Editing a minibinder against an SRPBCC family protein

The target was an SRPBCC family protein from a Gammaproteobacteria bacterium, and the binder was a 69-residue miniprotein.

Target sequence: MQSIRLEQELACPASAVWEIVSDVCRSDWVPMVDAIALDGDVRSFEMAGVGSIQERILEVDHDALRLRYSAISTPANIEHHLATICIVPDGDSCVLQWTTEIAPDQYADTVRGGMQLSIAELRKVLEP

Starting design: MKFSADEFLYLFLAAYIVRKVQNNENIEDVKYFVKDEEQIERVEYYMKEAGVSEEIVDLVMEKLRKLLQ

Here is the predicted structure of the unmutated complex.
Amino acid sequence: MQSIRLEQELACPASAVWEIVSDVCRSDWVPMVDAIALDGDVRSFEMAGVGSIQERILEVDHDALRLRYSAISTPANIEHHLATICIVPDGDSCVLQWTTEIAPDQYADTVRGGMQLSIAELRKVLEP
Amino acid sequence: MKFSADEFLYLFLAAYIVRKVQNNENIEDVKYFVKDEEQIERVEYYMKEAGVSEEIVDLVMEKLRKLLQ
């Protein structure tokens, strides 16, 4: 099992970033995902070219600005996945902190890549 | 589950890059994943397996090689 941690400084208020991140069905910053459906605490979506994914939303904490979720169905042999996004305010700016636990270890580079591309798309959504 | 880590990555990258190119969007962010010719050829393989037209494959390959210069 590996733990992946990314940090991204963003030149916008934490509330602007949290509004996007806490909207768990918002797909415009999720690469290759055009729509997300939520049923209870499980979000489901098609990742174009790859397949169907389901994730359980474990925590949406509007005070701590923390989202936690876990992949529960994927087209891969993932044994463990747990992700946490925290938005840390810093005046008129903020820091997005994204940690993902992943097993087996061979999926780590793929997961890190997806997180990096998602951050890039998020920055585009924040800077229209 | 069907896909190895490597298959999952390149299936995703191939689809992602094709969509970006078809939408006339840059692919600068791909340089974090595709760093050498071998990886570019892996993307080419998966584009062809997905049935991407020869015209689009050639355009993507040109852009990828230019990106890594």

All structures and changes in binding described here came from computer prediction, with nothing measured at the bench.

The starting design lay with its first helix between the target's loops and a target helix. The binder's Phe3 paired its backbone with target Pro75, while its Phe8, Phe12 and Tyr16 met a largely nonpolar surface including target Pro31, Met32, Met47, Val50, Ala76 and Leu117. Binder Arg19 and Lys20 formed salt bridges with target Asp34 and Glu121, respectively. From the second helix, binder Phe33 rested against target Gly113 and Leu117. Every edit was to the binder, and each variant was built on and compared with the running best, initially this design.

The first variant was S4L+L9F+L11F. Binder Ser4 had grazed target Tyr107, Leu9 had rested on target Thr110, and Leu11 had skimmed target Gly49 and Val50. Predicted affinity fell sharply, and the binder could no longer be placed reliably. Three larger side chains may have crowded the interface, but none could be singled out.

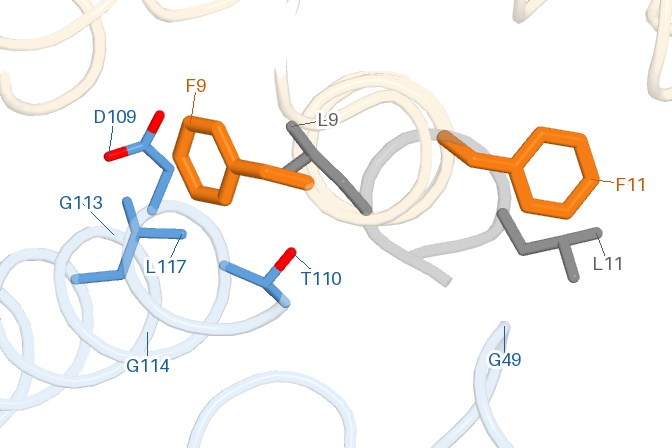
L9F and L11F near target Gly49 and Thr110, with old side chains in gray, new ones in orange and target residues in blue. These views use one predicted model apiece and draw its polar contacts as dashes; a bond that most other predictions lack is treated as absent in the text.

R19S shortened the first-helix arginine that lay against target Met32 and paired with Asp34. This was predicted to weaken binding greatly. Serine kept no stable contact, and binder Phe12 lost target Pro31, although binder Ala15 gained target Gly49. Arginine probably suited this spot because it offered both a long aliphatic stem for the methionine and a positive tip for the aspartate.

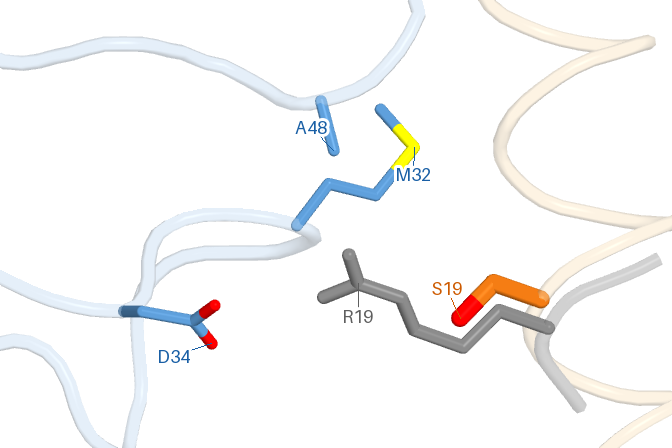
R19S with target Met32, Asp34 and Ala48.

Next came L11F+F12H+Y16H. Beside the lightly engaged Leu11, binder Phe12 had touched target Pro31, Met32, Met47, Val50 and Leu117, and Tyr16 had shared part of that patch while hydrogen bonding to target Glu121. Predicted affinity was far lower, with no dependable binding mode. Polar histidines plausibly matched the greasy patch poorly, though L11F may also have contributed.

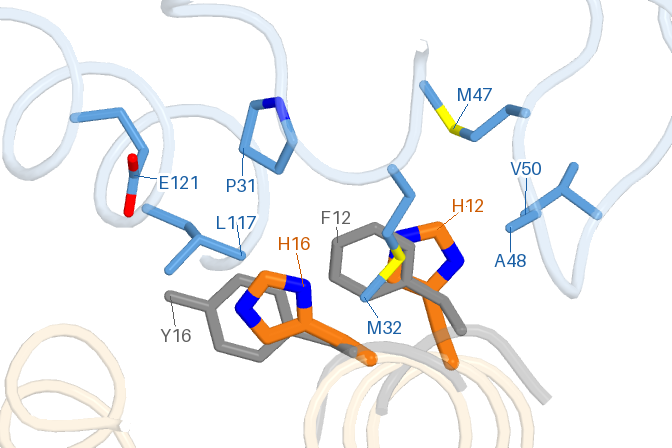
F12H and Y16H among target Pro31, Met32, Met47, Val50, Leu117 and Glu121.

A5L+A15W enlarged two first-helix alanines. Ala5 had sat against target Gln106 and Tyr107, with a backbone hydrogen bond to Thr110, and Ala15 had brushed target Met32, Ala48 and Gly49. The pair was predicted to be strongly deleterious. Leu5 kept only Tyr107 and Trp15 met Gly49, while binder Phe3 lost its hydrogen bond to Tyr107 and Phe12 lost target Val50. Extra bulk at either site may have pushed the helix out of its seat.

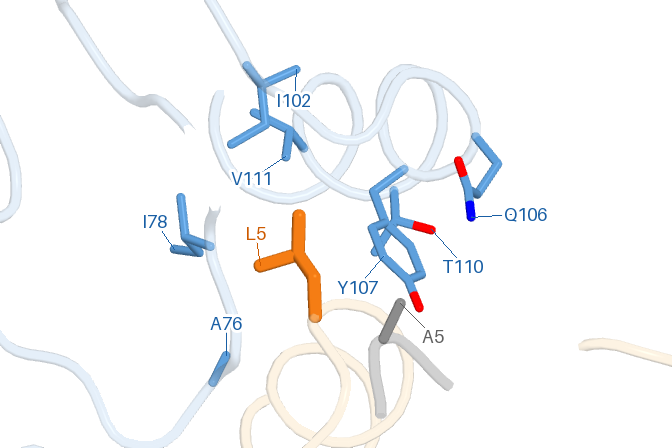
A5L with target Gln106, Tyr107 and Thr110.

In F3I+F8I, isoleucine replaced both the loop residue bonded to target Pro75 and Tyr107 and the helix residue touching target Val50, Pro75, Ala76 and Thr110. Predicted affinity dropped steeply. Ile3 held Pro75 but lost the Tyr107 bond, Ile8 reached only Ala76, and binder Leu9 left Thr110. A short, branched side chain seemed unable to span the space filled by the Phe8 ring, though the two edits were not separated.

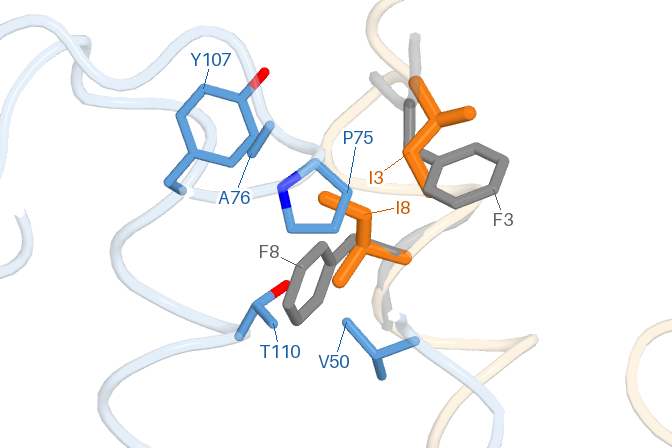
F3I and F8I with target Val50, Pro75, Ala76, Tyr107 and Thr110.

S4M+F8K+Y16A changed the marginal Ser4 along with Phe8, beside target Val50 and Ala76, and Tyr16, beside target Met32 and Leu117. Binding was predicted to be much weaker, and the binder's position became uncertain. Putting a charge into one nonpolar site while emptying another was a likely cause.

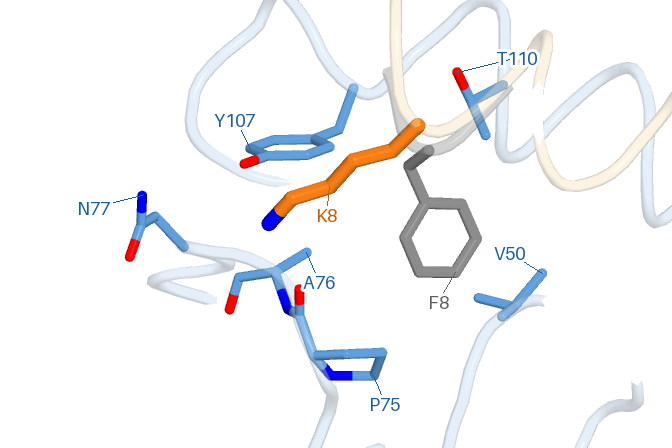
F8K, with the variant laid onto the earlier design's pose, near target Val50, Pro75, Ala76 and Thr110.

R19Y put an aromatic ring in place of the arginine that met target Met32 and Asp34. Predicted affinity fell. Tyr19 kept Met32 and hydrogen bonded to target Glu121, but the salt bridge was gone. Contacts shifted along the helix, with binder Phe12 trading target Pro31 and Val50 for Thr110. Retaining Met32 may explain why tyrosine cost less than serine, while both results pointed to a role for the positive charge.

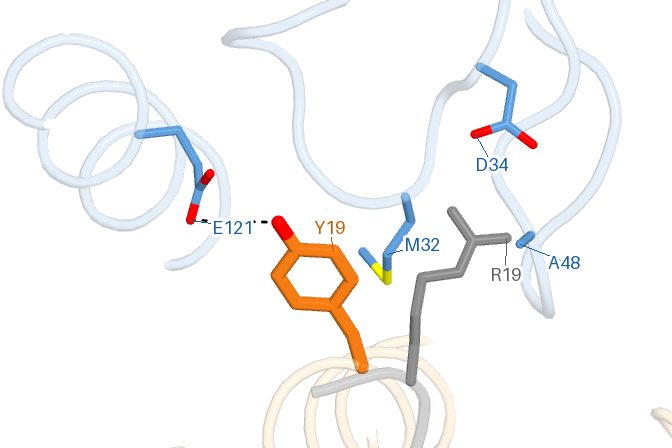
R19Y with target Met32, Asp34 and Glu121.

Y32L altered a second-helix tyrosine that had only grazed target Gln116. This edit was predicted to strengthen binding, and the variant became the running best. Leu32 settled against target Gln116 and Leu117, and binder Asp29 also reached Leu117. The compact leucine probably fitted the face of the target helix more closely than tyrosine had.

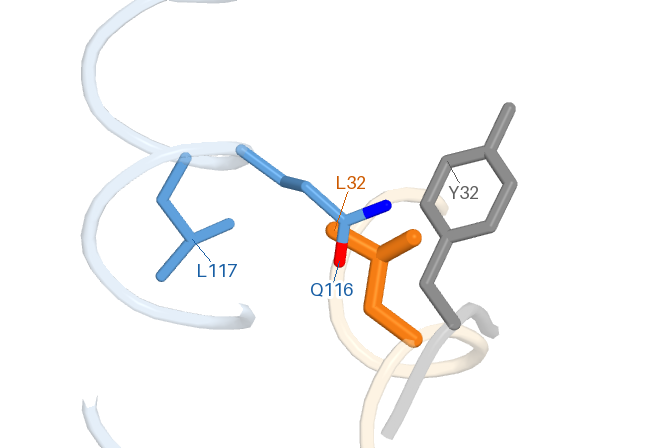
Y32L with target Gln116 and Leu117.

S4L+L11A involved two peripheral binder residues, Ser4 near target Tyr107 and Leu11 near target Gly49 and Val50. Predicted affinity was lower. Both replacements stayed just as lightly engaged, but binder Phe12 lost Val50, which Phe3 picked up, and Leu32 lost target Leu117. The local contacts did not explain the decline, which may have reflected a small shift of the whole binder.

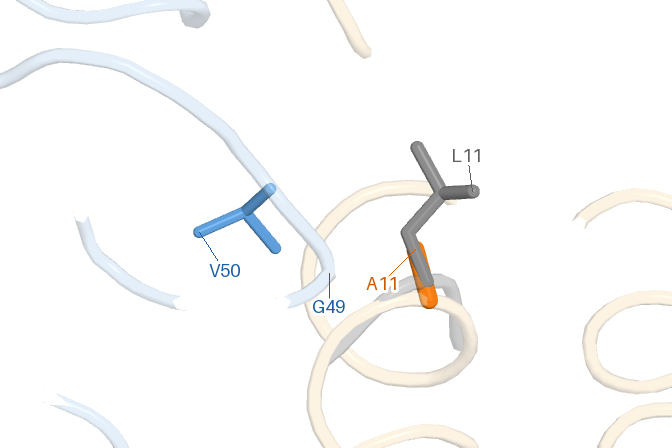
L11A with target Gly49 and Val50.

The next variant, F3L+Y16W, changed the loop residue at target Pro75 and Tyr107 and the tyrosine then touching target Pro31, Met32 and Leu117. It was predicted to be neutral, and the running best stood. Leu3 preserved the Pro75 contact and the backbone hydrogen bonds, while Trp16 kept Met32 and Leu117 without Pro31. Position 3 apparently did not need a ring, and position 16 could accommodate a larger one.

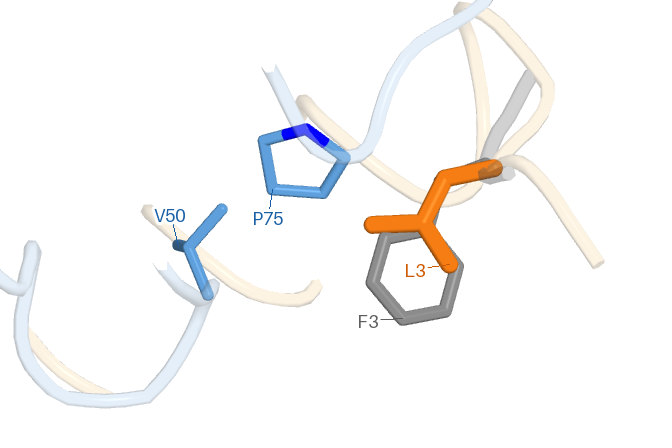
F3L with target Val50 and Pro75.

L32Y+F33Y restored tyrosine where leucine had met target Gln116 and Leu117, and added a hydroxyl to the ring lying on target Gly113 and Leu117. The combination was predicted to weaken binding. Tyr32 again only skimmed Gln116, whereas Tyr33 kept the old contacts and hydrogen bonded to the backbone of target Gly113 and Gly114. Those bonds seemingly did not make up for losing the leucine.

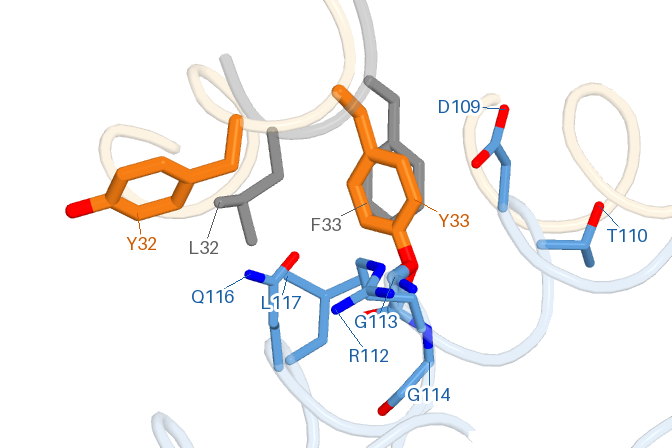
F33Y and L32Y with target Gly113, Gly114, Gln116 and Leu117.

F8R+L32Y+F33L changed the same second-helix pair near target Leu117, together with Phe8, then surrounded by target Met47, Val50, Pro75, Ala76 and Thr110. A large fall in predicted affinity followed. Arg8 hydrogen bonded to the Pro75 backbone but lost Met47, Val50 and Thr110. Tyr32 had no lasting contact, Leu33 kept Gly113 and Leu117, and binder Lys2 came away from the target loop. A charge in the nonpolar Phe8 site probably compounded the loss of Leu32.

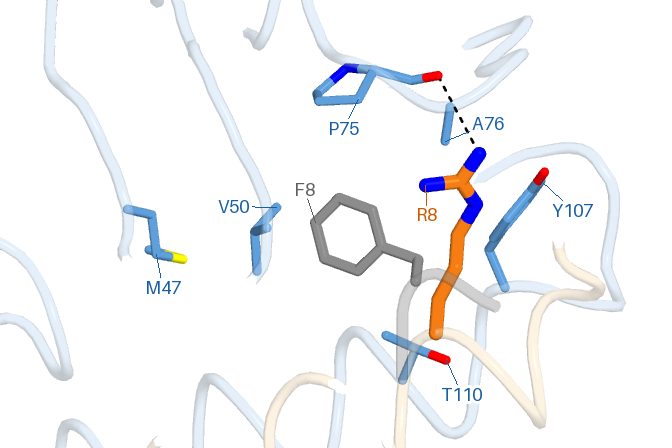
F8R with target Met47, Val50, Pro75, Ala76 and Thr110.

K2L+L32Y+F33G followed. Binder Lys2 had hydrogen bonded to the target Thr74 backbone and lain along Pro75, Ala76 and Asn77, while Leu32 and Phe33 had shared target Leu117. Predicted affinity was essentially unchanged, and the edits were not kept. Leu2 retained the loop contacts without the hydrogen bond. Gly33 made no consistent contact, but Tyr32 now covered target Gly113 and Leu117. Removing the neighboring ring may have let tyrosine take over its role, although K2L could also have offset a loss.

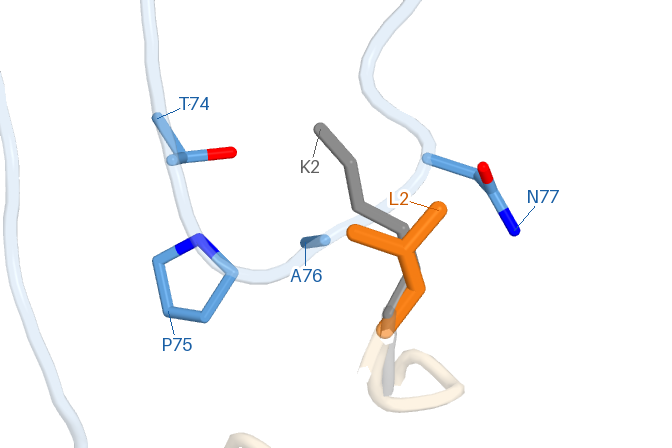
K2L with target Thr74, Pro75, Ala76 and Asn77.

A5S+L9R made two first-helix positions polar. Ala5 had touched target Gln106 and Tyr107, and Leu9 target Thr110. Predicted affinity rose, making this the running best. Ser5 kept its neighbors and added a backbone hydrogen bond to Tyr107. Arg9 stayed against Thr110, hydrogen bonded to it and formed a salt bridge with target Asp109, while binder Phe3 gained backbone bonds with target Asn77. Arginine appeared well matched to this polar, acidic edge, though the gain belonged to the pair.

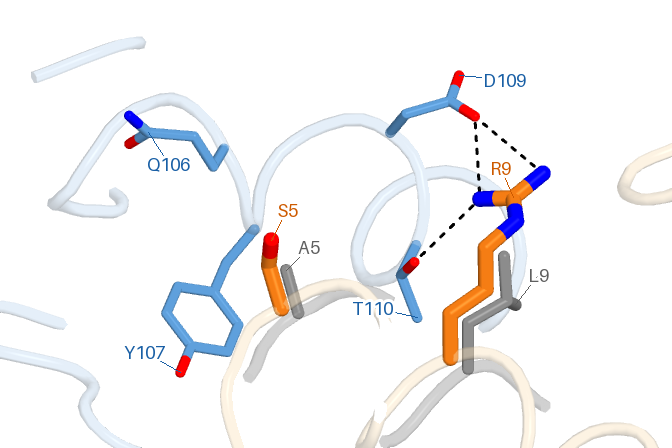
A5S and L9R with target Gln106, Tyr107, Asp109 and Thr110.

In F8L+Y16E, the rings replaced were Phe8, then against target Val50, Ala76, Tyr107 and Thr110, and Tyr16, against target Met32 and Leu117. The variant was predicted to be severely deleterious and gave no trustworthy placement. Leucine may have underfilled its site, and glutamate would have brought a negative charge to a nonpolar patch near target Glu121.

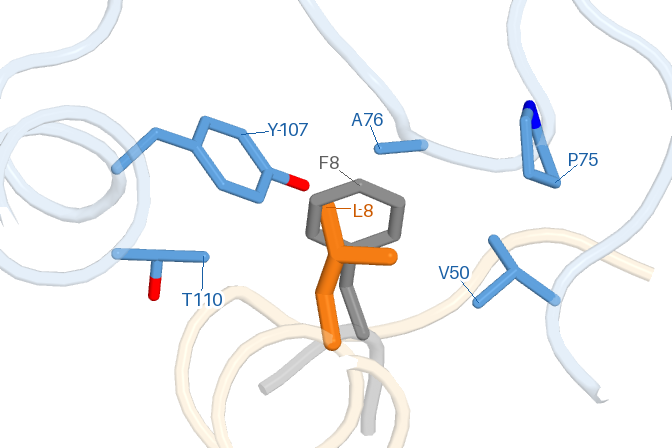
F8L with target Val50, Ala76, Tyr107 and Thr110.

F3M+S4T+D29L combined loop and second-helix edits. Phe3 had made backbone bonds with target Pro75, Asn77 and Tyr107, Ser4 had brushed the latter two, and Asp29 had lain against target Leu117. Predicted affinity was higher, and all three edits entered the running best. Met3 gave up Asn77 but reached target Val50, Thr4 remained marginal, and Leu29 met Leu117. Binder Ala15 gained target Ala48, while Ser5 lost its hydrogen bond. Methionine's flexibility or leucine's better match to a nonpolar neighbor could have accounted for the gain.

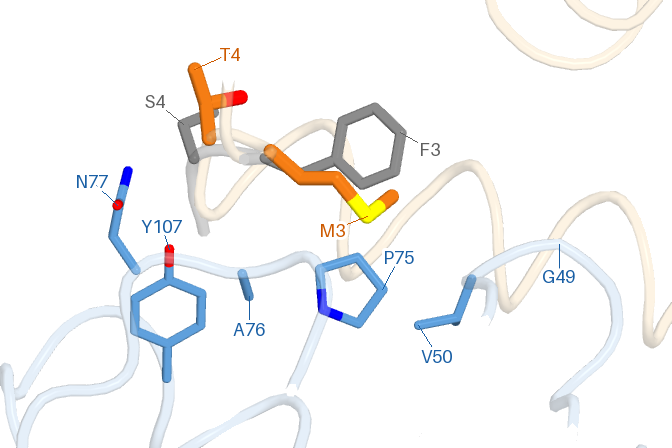
F3M and S4T with target Val50, Pro75, Asn77 and Tyr107.

F8H+R9Y changed the ring touching target Val50, Ala76, Tyr107 and Thr110 and the arginine bonded to target Asp109 and Thr110. Binding was predicted to weaken. His8 lost Ala76, and Tyr9 lay against Asp109 and Thr110 without the salt bridge or hydrogen bond. Binder Phe12 and Ala15 also lost target Pro31 and Ala48, respectively. Either the more polar ring or the missing charge could have been responsible.

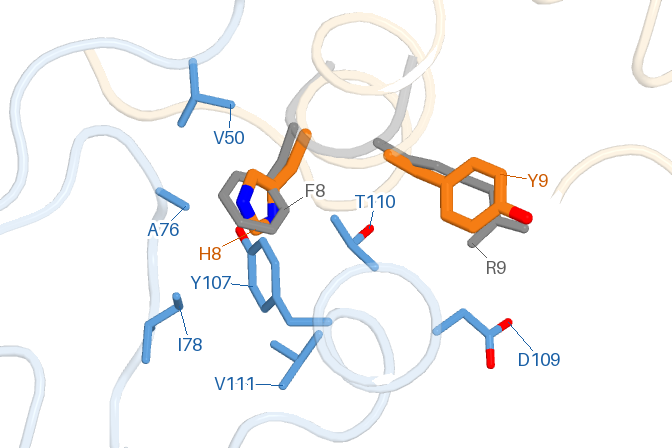
F8H and R9Y with target Val50, Ala76, Tyr107, Asp109 and Thr110.

M3L+S5A replaced the methionine touching target Val50 and Pro75 and the serine beside target Gln106 and Tyr107. Predicted affinity held about level, so the running best remained. Leu3 kept Pro75 and the backbone bonds without Val50, Ala5 kept both neighbors, and binder Ala15 lost target Ala48. This suggested that Arg9 and Leu29 had mattered more to the earlier gains than Ser5 and Met3, though neither was tested alone.

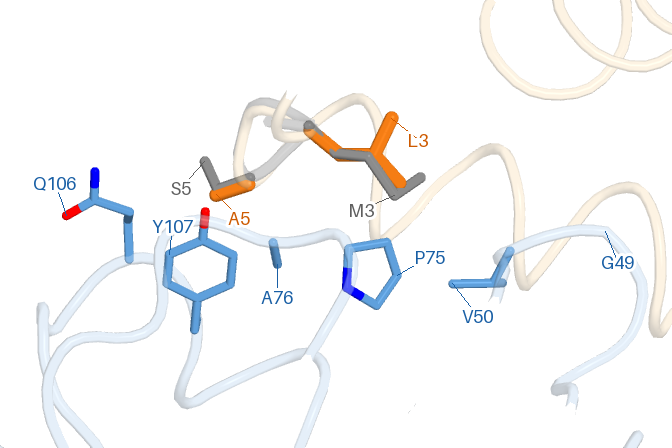
M3L and S5A with target Val50, Pro75, Gln106 and Tyr107.

The best design overall carried F3M+S4T+A5S+L9R+D29L+Y32L. Its interface was modelled with confidence, and its predicted affinity was far higher than that of the start.

Final design: MKMTSDEFRYLFLAAYIVRKVQNNENIELVKLFVKDEEQIERVEYYMKEAGVSEEIVDLVMEKLRKLLQ

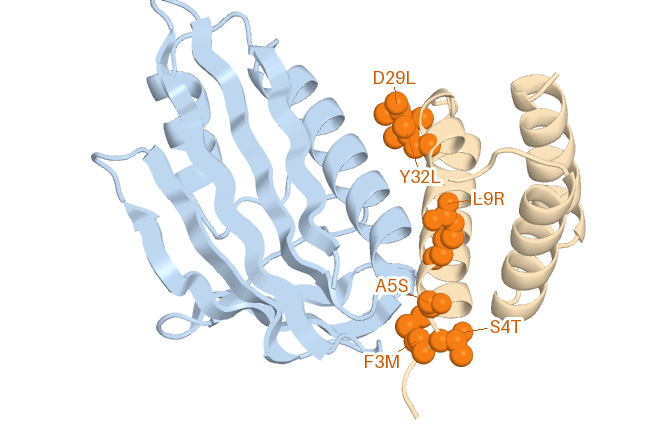
The whole final complex, with the target in pale blue, the binder in pale orange and side chains that differ from the start as orange spheres.

For this target, the predictions favored a nonpolar core on the binder's first helix: Phe8 against target Val50, Ala76, Tyr107 and Thr110, Phe12 against target Met32, Met47, Val50 and Leu117, and tyrosine or tryptophan at position 16. Every variant with an aliphatic, polar or charged substitute in this core had lower predicted affinity, though always alongside other edits. Flanking the core, the predictions favored Arg19 for target Asp34, supported by single edits, and Arg9 for target Asp109, supported less directly.

Binder position 3 accepted phenylalanine, leucine or methionine with its backbone bonded to target Pro75 and Tyr107. On the second helix, the predictions favored nonpolar cover for target Gly113, Gln116 and Leu117, supplied by Leu29, Leu32 and Phe33, with tyrosine at 32 breaking even only in a variant that also had glycine at 33 and leucine at 2. They argued against enlarging positions 5 and 15 together, putting charge in the core, or giving up close nonpolar contact or a salt bridge for an extra hydrogen bond.